The starting design is a nanobody set against a ribonuclease R winged-helix domain-containing protein.

Target: MGFKELLKEDQRLVILRSLHDMTGYEANESILDSCLDTYGHNISRDAVRTHLAWLEEQGFIEIRSVLDCQVAKLTGRGEDVATGQAVVPGVKRPRA

Starting design: QVQLQESGGGLVQAGGSLRLSCAASGNISPLAPKGWYRQAPGKEREFVAAIFFEDGTDYADSVKGRFTISRDNAKNTVYLQMNSLKPEDTAVYYCASDGPRYWGQGTQVTVSS

Folding the sequences together gives this model.
């Protein structure tokens, strides 16, 4: 119910949907930070990394590091959440 | 410099309706999360409704089914349609954006019995 938690859930949805729209279903953390900015989520790089860690723990993305930069890749489970085929706590539900 | 401007408040009898508008300007993106808060005398400001990515919406339990948030991205304006108003809805209603980073100055809504 709290607005702060809804914002976090929306940020996670934006991340997953951004990855879904990328060639190869992957993007580095700098690109994802820019995607979030586009939707008015001006959050720190550390906050982006915190979201990526949470999403990986849930099995929605896989993370690899390239020269101290995280690259996230959407999993099959992550695609189901990004598209609304699955609805899970902690990620905002896509509108119909 | 005002970046969010509310309008549409006023006095209405219980059971009535009002539509609040919030025009956004300047650097506030039409796509950014936007919402409505309210503050009644002697109470803390509380969340009412918000609109998010791809028009995903959320409401406080006290207003679900009665209030509807929407927006017009071309006009950079967000709306709150308030139906079946009750005296406990009496408050100053604030528009907010970006988390919220930006706040409007508020518009008074008074619901008489």
């Amino acid at each position: 119910m709290g607005f702060k938690e809804l914002l976090k859930e929306d940020q996670r949805l934006v991340i997953l949907r951004s990855l879904h729209d990328m060639t190869g279903y992957e993007a580095n953390e700098s690109i994802l930070d820019s995607c979030l900015d586009t939707y008015g989520h001006n959050i720190s790089r550390d906050a982006v990394r915190t979201h990526l860690a949470w999403l990986e723990e849930q099995g929605f993305i896989e993370i690899r590091s390239v020269l101290d930069c995280q690259v996230a890749k959407l999993t099959g489970r992550g695609e189901d959440v990004a598209t609304g085929q699955a609805v899970v706590p902690g990620v905002k539900r896509p509108r119909a | 410099q005002v970046q969010l401007q509310e309008s549409g408040g006023g006095l209405v009898q219980a059971g009535g309706s009002l539509r609040l508008s919030c025009a956004a300007s300047g650097n506030i993106s039409p796509l950014a999360p936007k919402g409505w808060y309210r503050q009644a005398p002697g109470k803390e400001r509380e969340f009412v409704a918000a609109i998010f990515f791809e028009d995903g919406t959320d409401y406080a339990d006290s207003v679900k089914g009665r209030f509807t948030i929407s927006r017009d991205n071309a006009k950079n304006t967000v709306y709150l349609q308030m139906n079946s108003l009750k005296p406990e809805d009496t408050a100053v209603y604030y528009c907010a954006s970006d988390g919220p980073r930006y706040w409007g100055q508020g518009t008074q809504v008074t619901v008489s019995s």

Numbering runs sequentially along each chain, without an antibody scheme. The binder's framework residues Tyr37 and Phe47 cover the target's Phe3. Its CDR2 lies along a target helix, with Phe52 against Leu6 and Leu7 and Phe53 against Leu13 and Val14, while its CDR1 reaches the target's Tyr39 to His41.

Nothing here is measured: every structure and outcome comes from computational prediction. Each variant is compared with the reference, the best design so far, initially the starting design. Replaced residues belong to the binder, and their contact partners to the target.

## Variant 1

The replacements are proline 33 to isoleucine, phenylalanine 53 to leucine and glycine 99 to phenylalanine. Pro33 contacts Leu7, Gly40 and His41, and Gly99 grazes Phe3 and Leu7. Phe53 lies against Leu13, Val14, Arg17 and Tyr39, its backbone hydrogen-bonded to Asp10. Is the variant expected to keep, gain or lose binding?

Prediction: Likely to keep it, and the reference stands. The pose shifts: Ile33 has no stable partner and Leu53 loses Val14, but Phe99 reaches Gly40 and Asn42, and the binder's Lys34 meets Phe3, Leu7 and the Tyr39 backbone. Gains may offset losses.

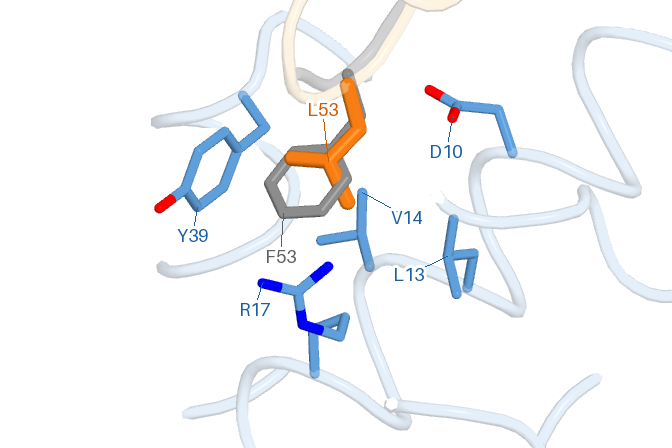
Phenylalanine 53 to leucine, with the old side chain gray, the new one orange, and target Asp10, Leu13, Val14, Arg17 and Tyr39 blue. Each close-up shows one of several predicted models, with close polar atoms joined by dashes; a bond that most other predictions lack is treated as absent in the text.

## Variant 2

Does phenylalanine 53 to leucine alone, beside Leu13, Val14, Arg17 and Tyr39, favour or disfavour binding?

Prediction: It strongly disfavours binding. No reliable pose emerges. The ring probably fills this site better than leucine, which variant 1 tolerates only with other replacements and a shifted pose.

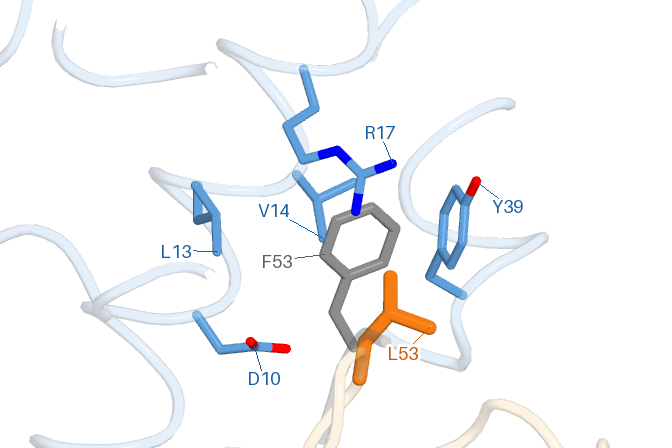
Phenylalanine 53 to leucine, with target Asp10, Leu13, Val14, Arg17 and Tyr39.

## Variant 3

Pro100 in CDR3 rests on Phe3. What is the net effect on binding of proline 100 to aspartate?

Prediction: A net gain, and this becomes the reference. Asp100 gives up Phe3 and lightly touches Lys4. Opposite charges plausibly help, although no salt bridge appears in this model.

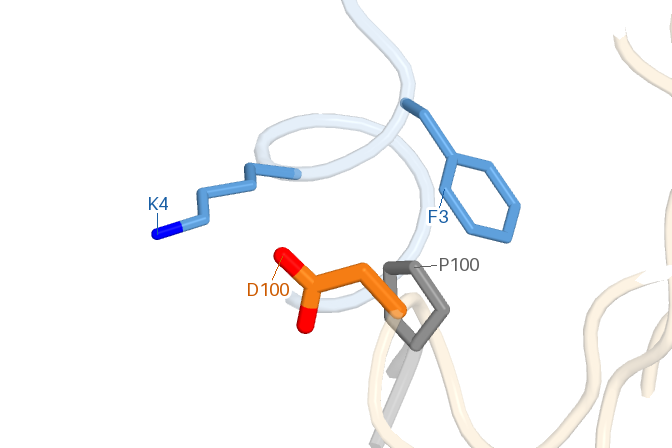
Proline 100 to aspartate, with target Phe3 and Lys4.

## Variant 4

Leu31 in CDR1 leans on Tyr39. Is leucine 31 to arginine affinity-enhancing, affinity-reducing or neutral?

Prediction: Affinity-reducing. Arg31 keeps the Tyr39 contact and adds a hydrogen bond to it, but the binder's Phe53 loses its backbone bond to Asp10. The long, charged side chain may unsettle neighbouring CDR2.

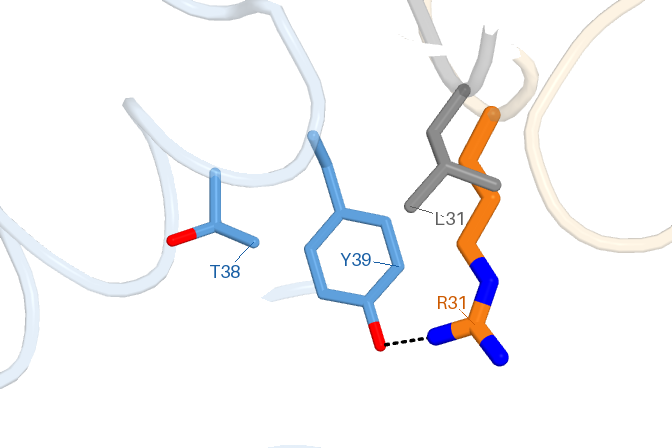
Leucine 31 to arginine, with target Thr38 and Tyr39.

## Variant 5

Gly56 in CDR2 just brushes Lys92 and Arg95. Would you expect glycine 56 to tyrosine to help the binder engage?

Prediction: No, it should greatly hinder engagement. Tyr56 contacts Leu13 and the stretch from Lys92 to Arg95, yet Phe53's bond to Asp10 disappears. The loop may need glycine's small size or backbone freedom.

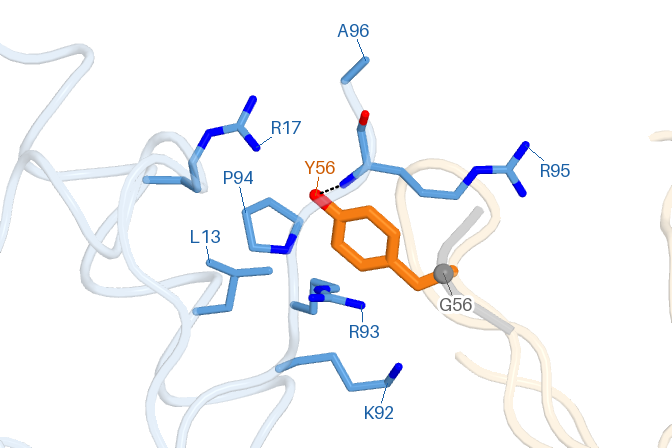
Glycine 56 to tyrosine, with target Leu13, Arg17 and Lys92 through Ala96.

## Variant 6

Glu54 forms a salt bridge with Arg17. Should glutamate 54 to serine go into affinity maturation?

Prediction: No; it seems to undermine binding. Short, neutral Ser54 only skims Arg95. The binder gains contacts around Gly2 and Phe3, but Leu31 leaves Tyr39 and Phe53's bond to Asp10 breaks. The salt bridge probably steadies this side of the interface.

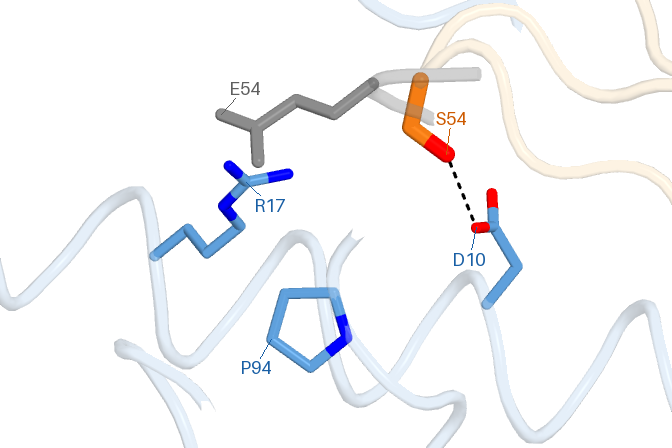
Glutamate 54 to serine, with target Asp10, Arg17 and Pro94.

## Variant 7

This variant combines phenylalanine 52 to leucine, aspartate 58 to phenylalanine and serine 97 to histidine. Phe52 contacts Phe3, Leu6, Leu7, Asp10 and Lys92. Asp58 touches Leu6 and forms a salt bridge with Lys92, while Ser97 has no stable partner. Is binding likely to hold, rise or fall?

Prediction: Likely to fall. Leu52 lets go of Phe3 and Leu7, Phe58 keeps only Leu6, and His97 finds no partner. The binder's Ser29 gains a hydrogen bond to the Thr38 backbone, apparently too little compensation.

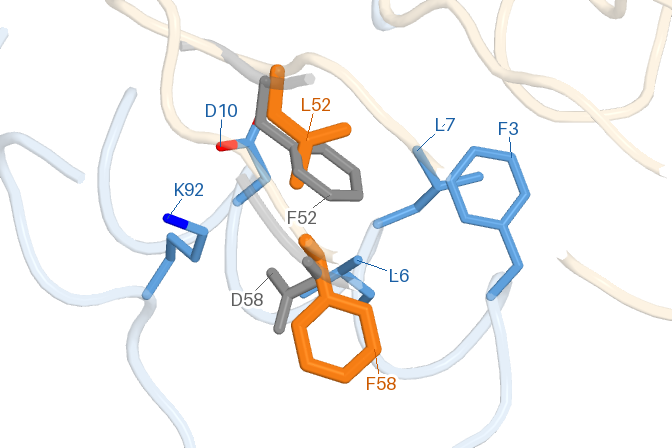
Phenylalanine 52 to leucine and aspartate 58 to phenylalanine, with target Phe3, Leu6, Leu7, Asp10 and Lys92.

## Variant 8

Lys34 in CDR1 has no lasting target contact in the reference. Does lysine 34 to leucine favour or disfavour binding?

Prediction: It favours binding, and joins Asp100 in the reference. Leu34 only grazes Phe3, but the binder's Pro33 trades Gly40 for Phe3, and its Ser29 hydrogen-bonds to the Thr38 backbone. An uncharged side chain near this hydrophobic patch may help CDR1 settle.

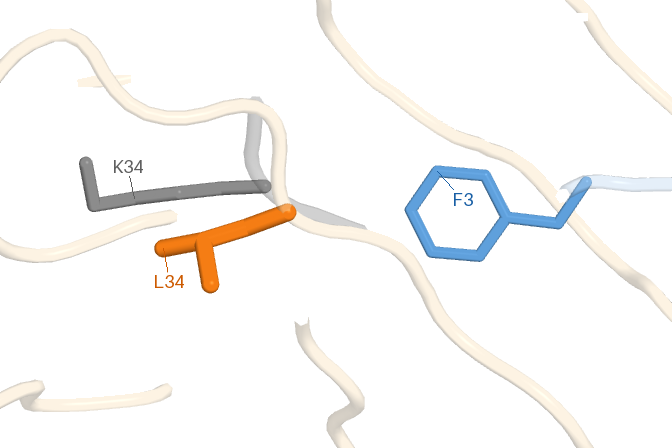
Lysine 34 to leucine, with target Phe3.

## Variant 9

Asp58 still touches Leu6 and pairs with Lys92. What is the net effect of aspartate 58 to phenylalanine alone?

Prediction: A large net loss in binding. Phe58 keeps Leu6 but cannot form the salt bridge, and the binder's Phe53 loses Asp10, Leu13 and Val14. With Phe52 still present, another ring may crowd CDR2 out of position.

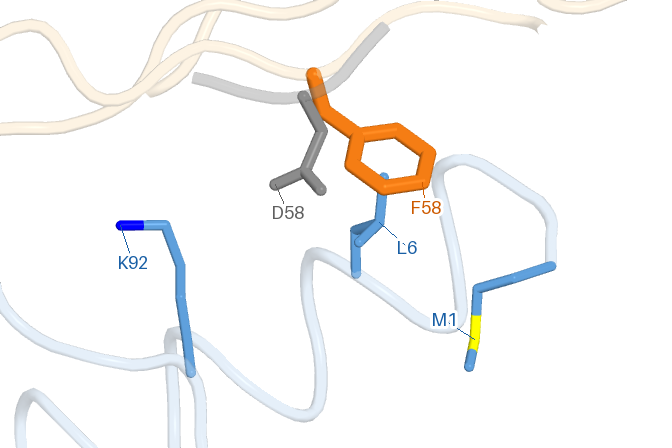
Aspartate 58 to phenylalanine, with target Met1, Leu6 and Lys92.

## Variant 10

Asp98 in CDR3 makes glancing contact with Leu7. How would you classify the effect of aspartate 98 to valine on affinity?

Prediction: Strongly affinity-reducing. Val98 has no stable target contact. So small a change in contacts does not explain the result; aspartate may support the loop's shape.

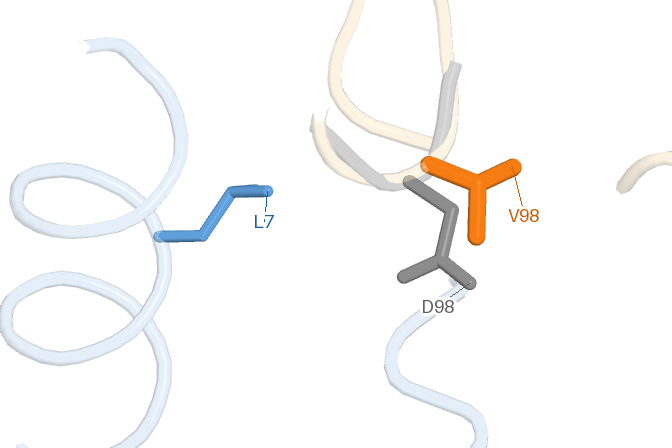
Aspartate 98 to valine, with target Leu7.

## Variant 11

The replacements are glycine 56 to glutamate, aspartate 58 to arginine and glycine 99 to serine. Gly56 brushes Lys92 and Arg95, Asp58 meets Leu6 and Lys92, and Gly99 skims Phe3, Lys4 and Leu7. Should this set help the binder engage?

Prediction: No, it should hinder engagement severely. Glu56 takes over the Lys92 salt bridge, Arg58 retains Leu6, and Ser99 changes little. However, the binder's Phe52 loses Leu7, and its Phe53 loses Arg17 and the bond to Asp10. CDR2 seems displaced, though no single replacement can be blamed.

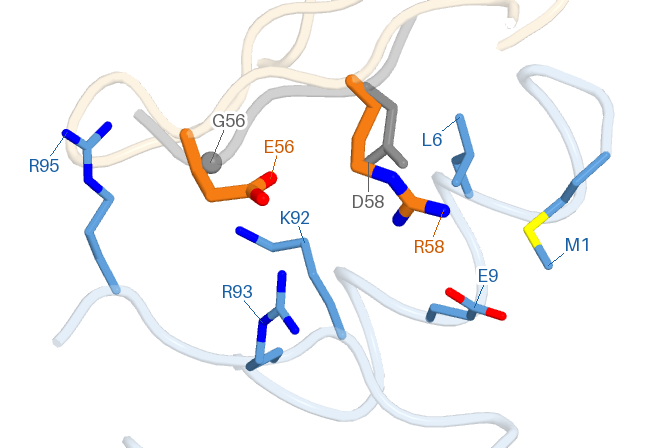
Aspartate 58 to arginine and glycine 56 to glutamate, with target Met1, Leu6, Glu9, Lys92, Arg93 and Arg95.

## Variant 12

Leu31 touches Tyr39, Phe53 spans Asp10 to Arg17 and Tyr39, and Glu54 pairs with Arg17. Should leucine 31 to tryptophan, phenylalanine 53 to isoleucine and glutamate 54 to glutamine go forward together?

Prediction: No; they seem to undermine binding badly. Trp31 only grazes Thr38 to Gly40, Ile53 retains just Tyr39, and Gln54 reduces the salt bridge to a hydrogen bond. The binder's Ser29 also releases Thr38. Any of these losses could contribute.

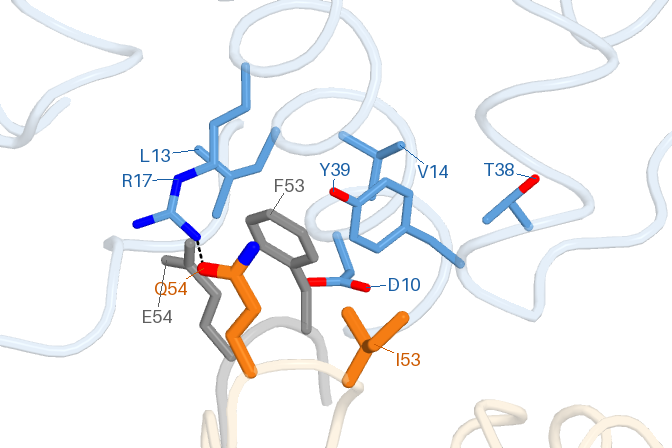
Phenylalanine 53 to isoleucine and glutamate 54 to glutamine, with target Asp10, Leu13, Val14, Arg17, Thr38 and Tyr39.

## Variant 13

Ser29 hydrogen-bonds to the Thr38 backbone. Is serine 29 to tyrosine expected to keep, gain or lose binding?

Prediction: Likely to lose a great deal. Tyr29 lies against Asp37, Thr38 and Gly40, but the hydrogen bond goes, as does Phe53's bond to Asp10. A small hydroxyl side chain probably fits where a ring pushes the binder aside.

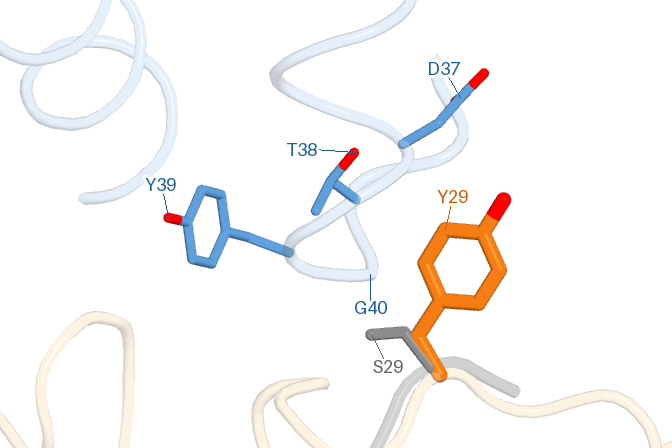
Serine 29 to tyrosine, with target Asp37, Thr38, Tyr39 and Gly40.

## Variant 14

Phe52 sits among Phe3, Leu6, Leu7, Asp10 and Lys92. Does phenylalanine 52 to isoleucine favour or disfavour binding?

Prediction: It heavily disfavours binding. The model cannot place the binder with confidence. Isoleucine is smaller and branches next to the backbone, which may suit this site poorly.

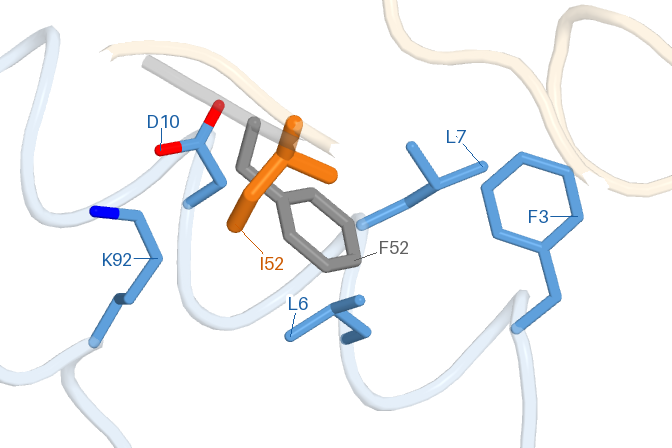
Phenylalanine 52 to isoleucine, with target Phe3, Leu6, Leu7, Asp10 and Lys92.

## Variant 15

Phenylalanine 52 to leucine, aspartate 58 to phenylalanine and serine 97 to histidine return, now alongside Leu34. As before, Phe52 and Asp58 both meet Leu6 and Lys92, and Ser97 lacks a partner. What is the net effect on binding?

Prediction: A net gain, and all three enter the reference. Leu52 holds Leu6, Asp10 and Lys92, Phe58 reaches Met1 as well as Leu6, and His97 brushes Gly40. The binder's Pro33 returns from Phe3 to Gly40.

Only Leu34 separates this from variant 7, so the set's benefit depends on it. Compared with variant 9, Leu52 may make room for Phe58, though its role cannot be separated from that of His97.

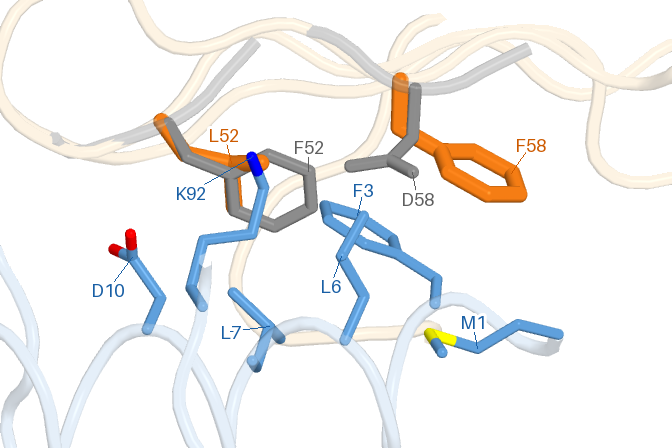
Phenylalanine 52 to leucine and aspartate 58 to phenylalanine, with target Met1, Phe3, Leu6, Leu7, Asp10 and Lys92.

## Variant 16

Asp55 has a backbone hydrogen bond with Arg95. Is aspartate 55 to leucine affinity-enhancing, affinity-reducing or neutral?

Prediction: Sharply affinity-reducing. No dependable pose is found. Leucine could in principle keep a backbone bond, so aspartate may matter for shaping the loop or complementing the target's nearby positive charges.

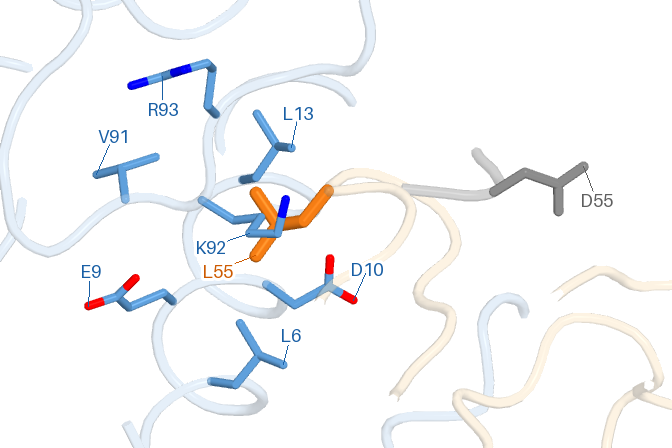
Aspartate 55 to leucine, laid onto the reference pose, with target Leu6, Glu9, Asp10, Leu13 and Val91 through Arg93.

## Variant 17

Gly99 lies lightly against Phe3, Lys4 and Leu7. Would you expect glycine 99 to histidine to help engagement?

Prediction: No, it should hinder it greatly. His99 presses on Lys4, and the salt bridge that the binder's Asp100 now makes with that lysine disappears. The binder's Phe47 also loses Gly2. This pose seems short of room for a ring; variant 1 accommodates one in a shifted pose.

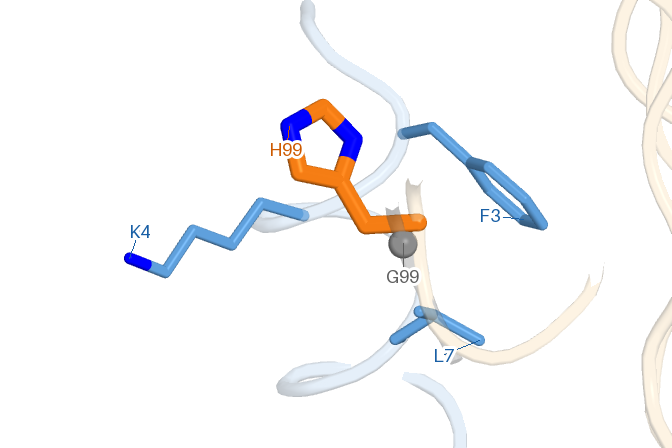
Glycine 99 to histidine, with target Phe3, Lys4 and Leu7.

## Variant 18

Pro33 contacts Leu7, Gly40 and His41, while Leu34 and Gly35 graze Phe3. Should proline 33 to arginine, leucine 34 to valine and glycine 35 to tyrosine go into affinity maturation?

Prediction: No; they seem to undermine binding severely, leaving no trustworthy pose. Added bulk and charge may disrupt the fit around Phe3 and Leu7, but the individual effects are unresolved.

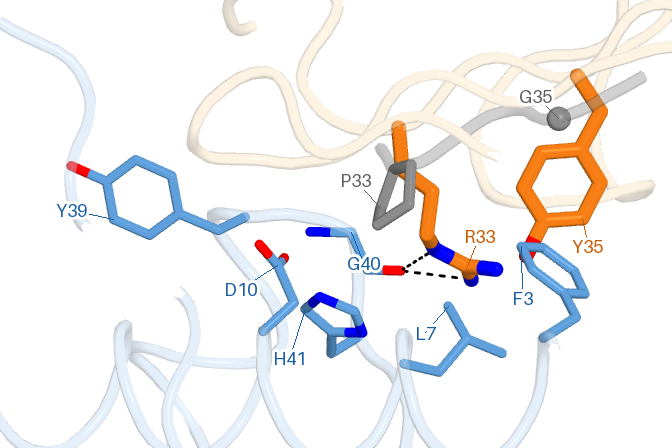
Proline 33 to arginine and glycine 35 to tyrosine, with target Phe3, Leu7, Asp10, Tyr39, Gly40 and His41.

## What the target wants

The best design is variant 15, carrying Leu34, Leu52, Phe58, His97 and Asp100. Its interface is confidently modelled, and it is predicted to bind far better than the starting design.

Final design: QVQLQESGGGLVQAGGSLRLSCAASGNISPLAPLGWYRQAPGKEREFVAAILFEDGTFYADSVKGRFTISRDNAKNTVYLQMNSLKPEDTAVYYCAHDGDRYWGQGTQVTVSS

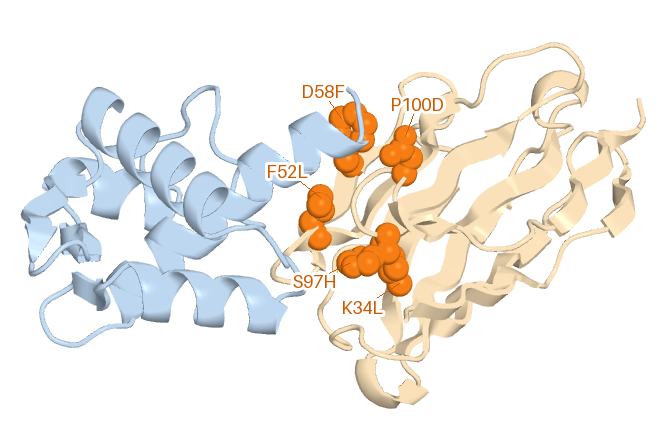
The final complex, with the target pale blue, the binder pale orange and side chains that differ from the start as orange spheres.

The predictions favour hydrophobic cover for the target's Met1, Phe3, Leu6 and Leu7, supplied by the binder's Pro33, Tyr37, Phe47, Ala50, Leu52 and Phe58. Leucine is preferred to lysine at binder position 34, and Leu52, Phe58 and His97 help as a set in its presence.

The binder's aromatic Phe53 appears central, lying against the target's Leu13, Val14, Arg17 and Tyr39; every variant that loses its backbone bond to Asp10 fares worse. Around it, the predictions favour acidic Glu54 and Asp100 facing the target's Arg17 and Lys4, small Ser29 at the Thr38 backbone, and Leu31 on Tyr39. They also favour keeping the binder's Asp55 and Asp98.

They disfavour bulk at binder positions 29, 56 and, in this pose, 99, as well as arginine at 31, isoleucine at 52, and Leu53 or Phe58 introduced alone. Extra contacts bring no predicted benefit here when they cost Phe53 its hold on the target helix.